Biochemist: The target is a bacterial HD/PDEase domain-containing protein.

Target sequence: MKQADMIVLKEMHLAPYIQLATALIGQRRHSGGNMFRHQIDTMAVLLDYGYIDSILLKASVVHDLFEDMPGFDRSKVLEIDDESDEVYKLILEVTKRPVESKPEFLTRIREYGSERALILKSADRISNMISLGYVTDLSFIKRYTDETEAYLFPIAARANPAMHHELVDLVTTRRSFMNRCAEI

Starting minibinder: MEESVRERRRERRERIVKIILIIWVAEMKEDGKSKEEQEREIERFMRDLIAAFSDDDDDDDDRRRRRRRRR

Structural biologist: Every structure and binding outcome here comes from computation, with none measured experimentally.

Biochemist: The first step is R13Q in the binder's first helix and A52S in its second. What happens?

Structural biologist: The modelled interaction gets much weaker. Gln13 loses arginine's salt bridge to target Asp41. Ser52 meets target Asn34, giving up alanine's packing on Phe36 and backbone hydrogen bond to Arg37. Either loss could matter, and the starting design remains the current lead.

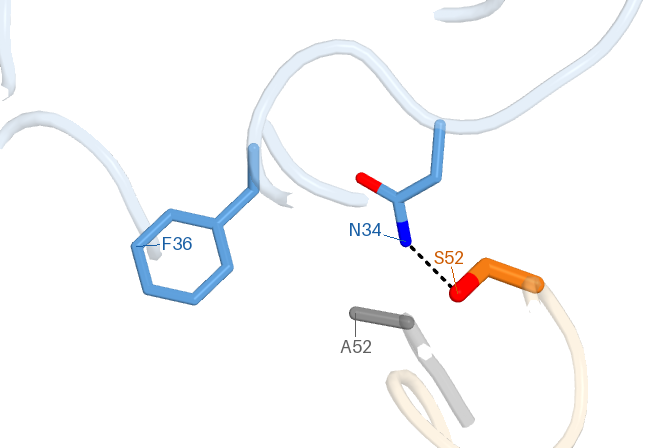
A52S near target Asn34 and Phe36, with the old side chain gray, the new orange and target residues blue. Only one of the repeated predictions is pictured each time, with dashes for its possible hydrogen bonds; the text follows the consensus of the predictions, so the two can differ.

Biochemist: What about R15K and K18E in helix one, with D59E in a loop?

Structural biologist: They are predicted to be neutral and are not kept. Lys15 loses arginine's salt bridge to target Asp48, which binder Arg12 also pairs with, perhaps making it dispensable. Positions 18 and 59 make no lasting contact.

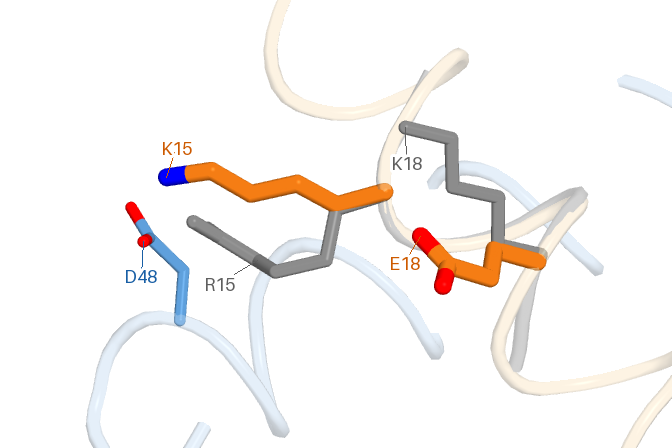
R15K and K18E with target Asp48.

Biochemist: And R6Q, R9K and F53L?

Structural biologist: That set is computed to be unfavorable and is dropped. Gln6 only grazes the target, while Lys9 preserves arginine's contacts with target Ile130 and Tyr134. In helix two, Leu53 still touches target Arg37 and Ile40 but lacks the backbone hydrogen bond to Arg37, a possible cause.

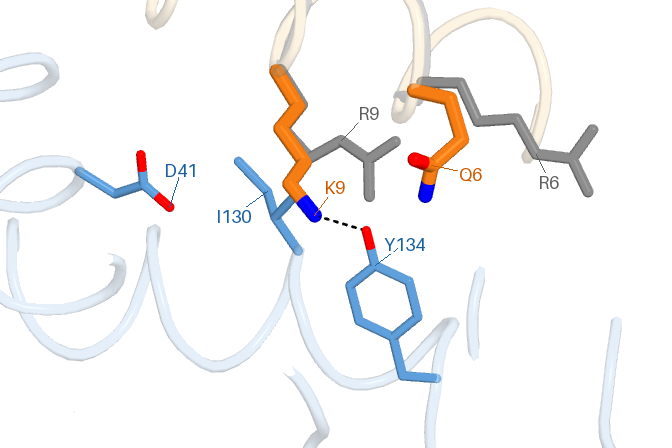
R9K and R6Q with target Asp41, Ile130 and Tyr134.

Biochemist: Next are E11R and M28Y, both in helix one.

Structural biologist: These are predicted to improve binding, giving a new current lead. Glu11 had no stable partner, whereas Arg11 forms a salt bridge with target Asp48. Positive charge plausibly suits that acidic spot, but the binder also shifts, and Tyr28 may contribute despite making no steady contact.

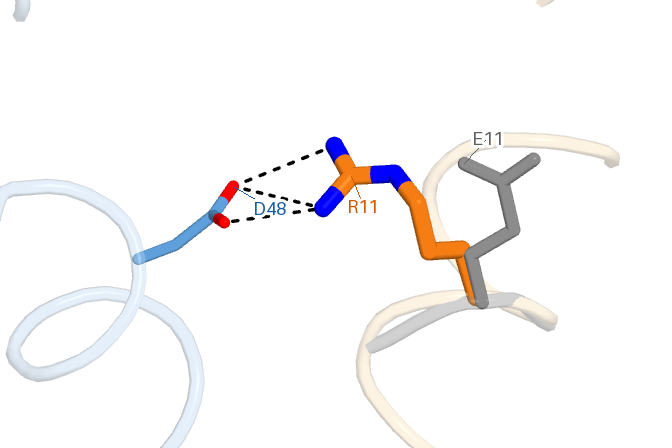
E11R with target Asp48.

Biochemist: How do R9T, I22E and W24H fare along that helix?

Structural biologist: The modelled interaction holds level, so the lead stays. Thr9 keeps the contact with target Ile130, Glu22 adds a salt bridge to target Lys10, and His24 hydrogen-bonds to target Gln19, which tryptophan rested against. Losing the bridge from binder Arg11 may offset those gains.

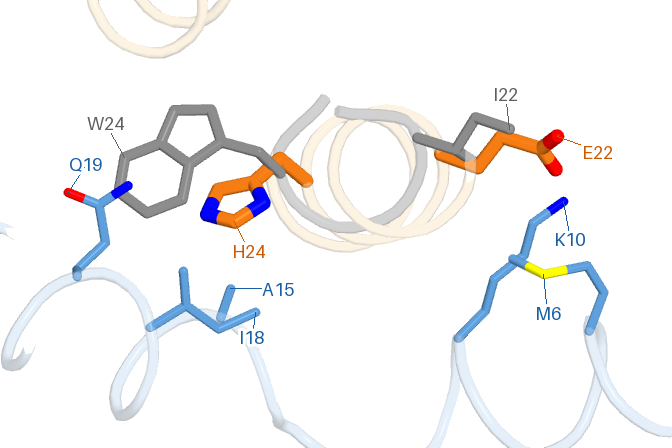
W24H and I22E with target Met6, Lys10, Ala15, Ile18 and Gln19.

Biochemist: Suppose we take R15K, F53Y and, in helix three, R67L?

Structural biologist: The predicted effect is neutral, and none is retained. Lys15 again loses the bridge to target Asp48. Tyr53 keeps the ring against target Arg37 and Ile40, adding a hydrogen bond to Asp41, while Leu67 newly reaches target Thr136 and Phe177.

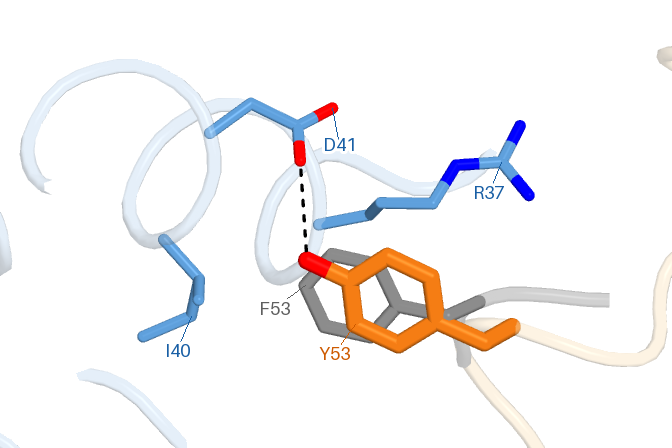
F53Y with target Arg37, Ile40 and Asp41.

Biochemist: What do I16V and M46K do?

Structural biologist: Predicted binding hardly changes, leaving the lead in place. In helix one, the shorter Val16 loses target Met43 but still covers Ile40 and Ala44, apparently enough for this hydrophobic patch. Position 46 in helix two has no steady partner either way.

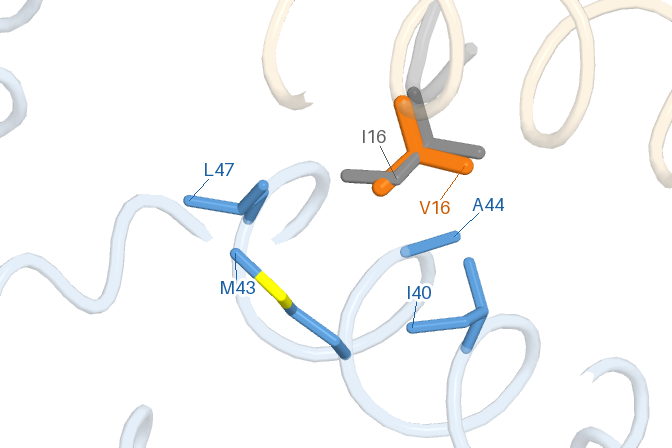
I16V with target Ile40, Met43, Ala44 and Leu47.

Biochemist: Then E27F, A52W and, at the C-terminus, R71Y?

Structural biologist: They are predicted to be strongly deleterious and are discarded. The binder adopts a different pose. Phe27 touches target Ala15 but loses glutamate's hydrogen bonds to the backbone of Leu14 and Ala15. Neither Trp52 nor Tyr71 settles on the target. Tryptophan may be too bulky for alanine's place beside target Arg37.

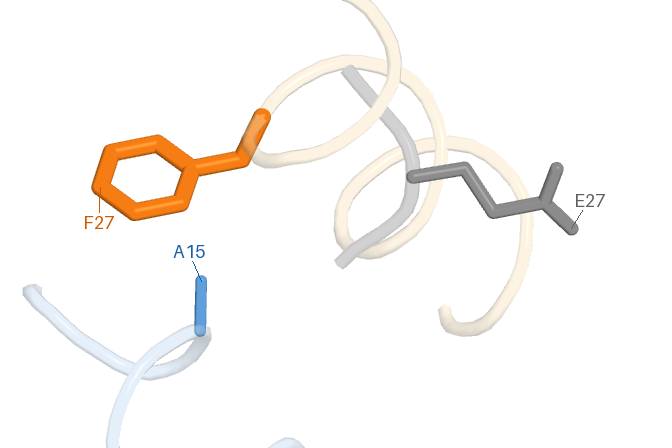
E27F with target Ala15, the old binder overlaid on the new pose.

Biochemist: How about I22Y, E27K and R67Y?

Structural biologist: Together they are computed to be neutral, so the lead stands. Tyr22 lies against target Met6 and Lys10 as isoleucine did, and Tyr67 finds target Leu138 and Cys181. Lys27 also loses glutamate's hydrogen bonds, suggesting their loss alone does not explain the previous step.

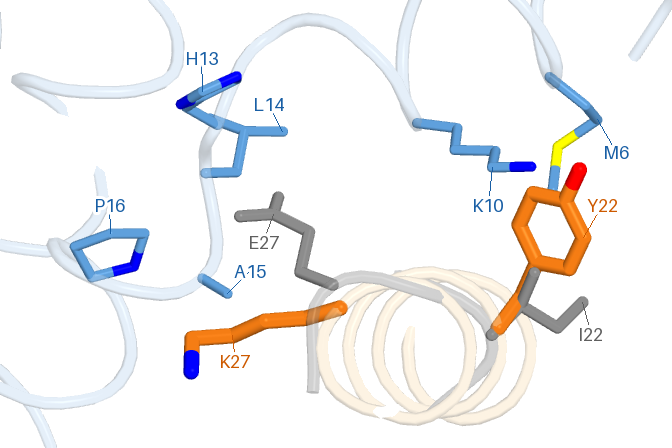
E27K and I22Y with target Met6, Lys10 and His13 through Pro16.

Biochemist: And E27Y with R67L?

Structural biologist: The modelled interaction is about as strong as before, and neither swap is adopted. Tyr27 trades those hydrogen bonds for broader packing across target His13, Ala15 and Pro16, perhaps an even exchange. Leu67 touches target Thr136.

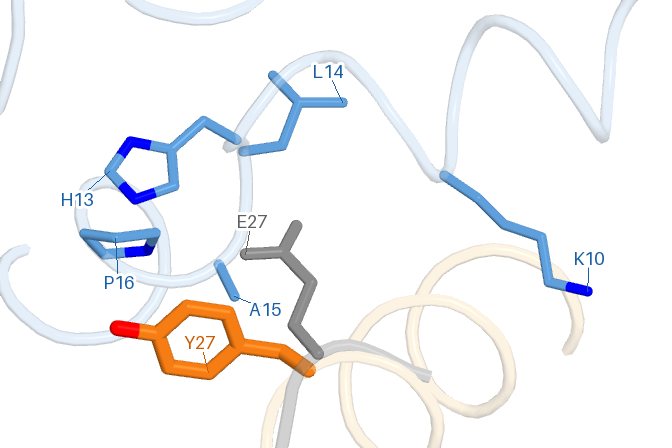
E27Y with target Lys10 and His13 through Pro16.

Biochemist: What follows from R12H, R66V and R71Y?

Structural biologist: This step is predicted to impair binding severely and is set aside. In helix one, Arg12 bridged target Asp48 and Glu166, but the shorter, mostly uncharged histidine only hydrogen-bonds to Asp48. Binder Val5 also leaves target Ile130, Leu170 and Thr173. Val66 and Tyr71 merely brush the surface. I suspect the lost bridges, although R71Y also appeared in the A52W step.

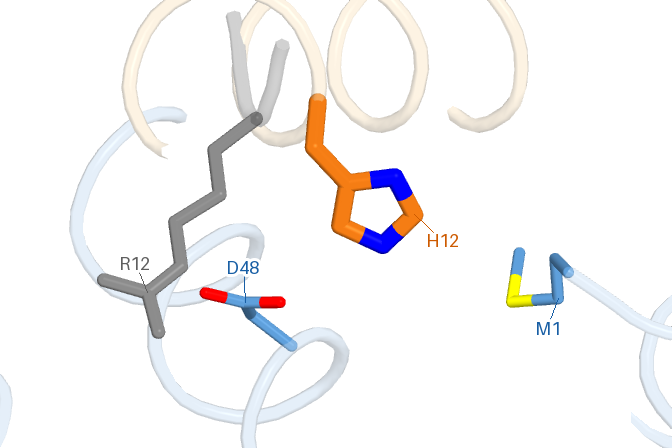
R12H with target Met1 and Asp48, the old binder overlaid on the new pose.

Biochemist: Now R9T, F45M and R63Y, one in each helix.

Structural biologist: The combination is computed to be favorable and becomes the current lead. Thr9 stays on target Ile130, Met45 largely releases phenylalanine's contacts with target Ile18 and Thr22, and Tyr63 has no stable partner. These contacts do not explain the gain. A shift in pose may, since binder Glu2 regains target Arg174 and binder Ile20 regains target Met43, although the Arg11 bridge goes.

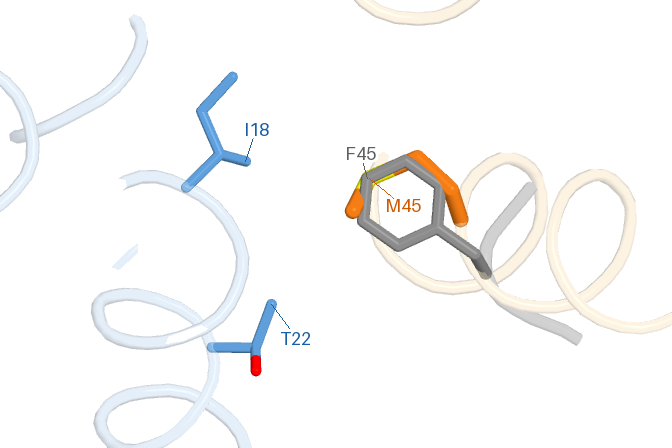
F45M with target Ile18 and Thr22.

Biochemist: What of D59Q in the loop and R65E in helix three?

Structural biologist: They are predicted to be neutral and are left behind. Neither position holds the target before or after, which probably explains the indifference to charge.

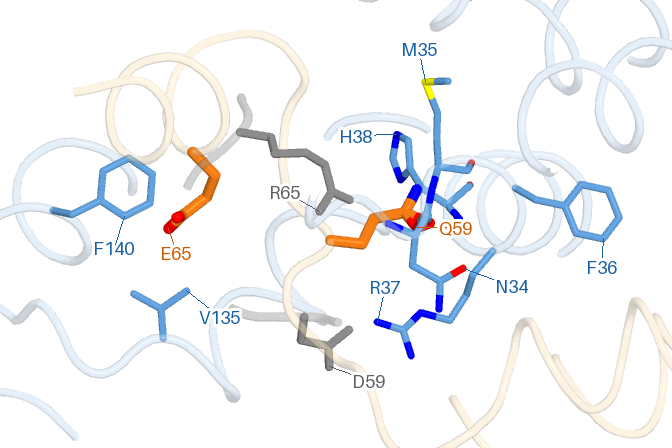
D59Q and R65E with target Asn34 through His38, Val135 and Phe140, the old binder overlaid on the new pose.

Biochemist: And A26L in helix one, with the loop swaps S54D and D60L?

Structural biologist: The modelled interaction gets weaker, so the lead is unchanged. Ala26 sat against target Lys10, whereas Leu26 loses that contact in a different pose. Leucine may not fit there, though the loop swaps, which make no steady contacts, could share the blame.

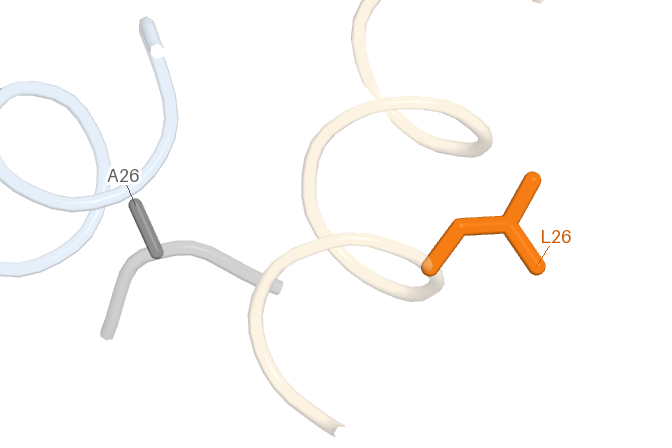
A26L with the old binder overlaid on the new pose and no target residue close enough to draw.

Biochemist: How do the loop swaps M1Q, D58H and D62Q compare?

Structural biologist: Predicted binding is essentially unchanged, and they are not carried forward. Gln1 keeps target Thr173 but loses Thr172. His58 meets target Tyr134, where aspartate only skimmed Gly33, and position 62 stays unengaged.

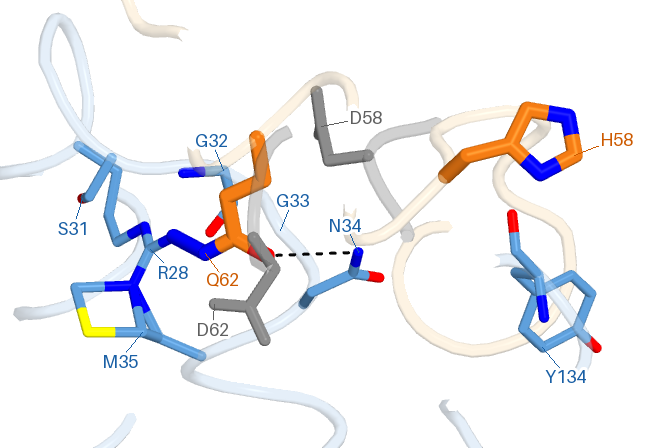
D62Q and D58H with target Arg28, Ser31 through Met35, and Tyr134.

Biochemist: What about I22E, E27Y and, near the C-terminus, R70V?

Structural biologist: These are predicted to be beneficial and enter the current lead. Glu22 preserves isoleucine's packing on target Met6 and Lys10 while pairing with the lysine's charge. Tyr27 extends the contact with target Ala15 to His13 and Pro16, and Val70 stays unengaged. I22E and E27Y each appeared in neutral steps on an earlier lead, so the benefit may depend on their combination, the background or R70V.

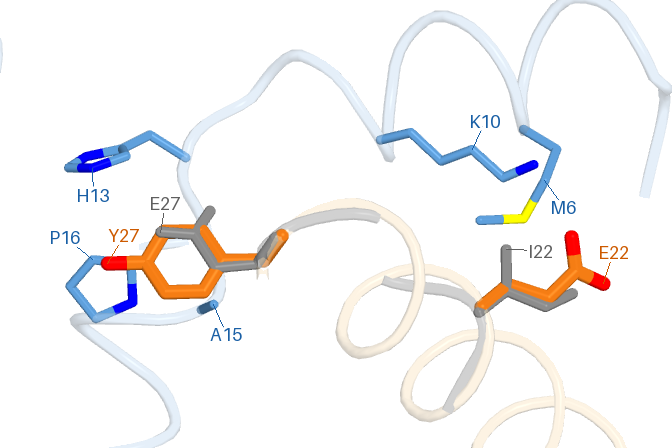
I22E and E27Y with target Met6, Lys10, His13, Ala15 and Pro16.

Biochemist: Which design is best overall?

Structural biologist: That one, carrying R9T, E11R, I22E, E27Y, M28Y, F45M, R63Y and R70V. Its predicted binding is far better than the starting design's, with a confidently modelled interface.

Final sequence: MEESVRERTRRRRERIVKIILEIWVAYYKEDGKSKEEQEREIERMMRDLIAAFSDDDDDDDDYRRRRRRVR

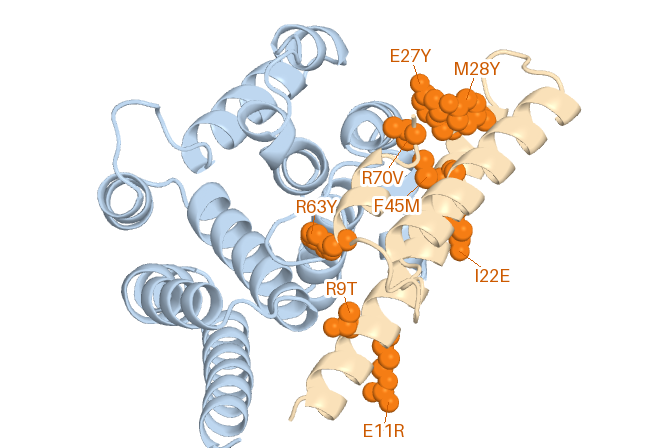
The final complex, with the target pale blue, the binder pale orange and changed side chains as orange spheres.

Biochemist: So what does this target want from a binder?

Structural biologist: The predictions favor a long first helix combining hydrophobic packing with matched charges. Binder Val5 covers target Ile130 and Leu170, while binder Ile16, Ile19 and Ile20 cover the patch around target Met6, Ile40, Met43 and Leu47. Arginines at binder positions 12 and 13 suit target Asp48, Glu166 and Asp41. Glutamate at 22 complements target Lys10, and tyrosine at 27 spreads over target His13, Ala15 and Pro16.

In helix two, they favor alanine at 52 and an aromatic ring at 53, beside target Phe36, Arg37 and Ile40. They argue against replacing Arg12, Arg13 or Ala52, or enlarging Ala26, though each warning rests on swaps made in groups. Extra contacts from helix three bring no evident predicted gain.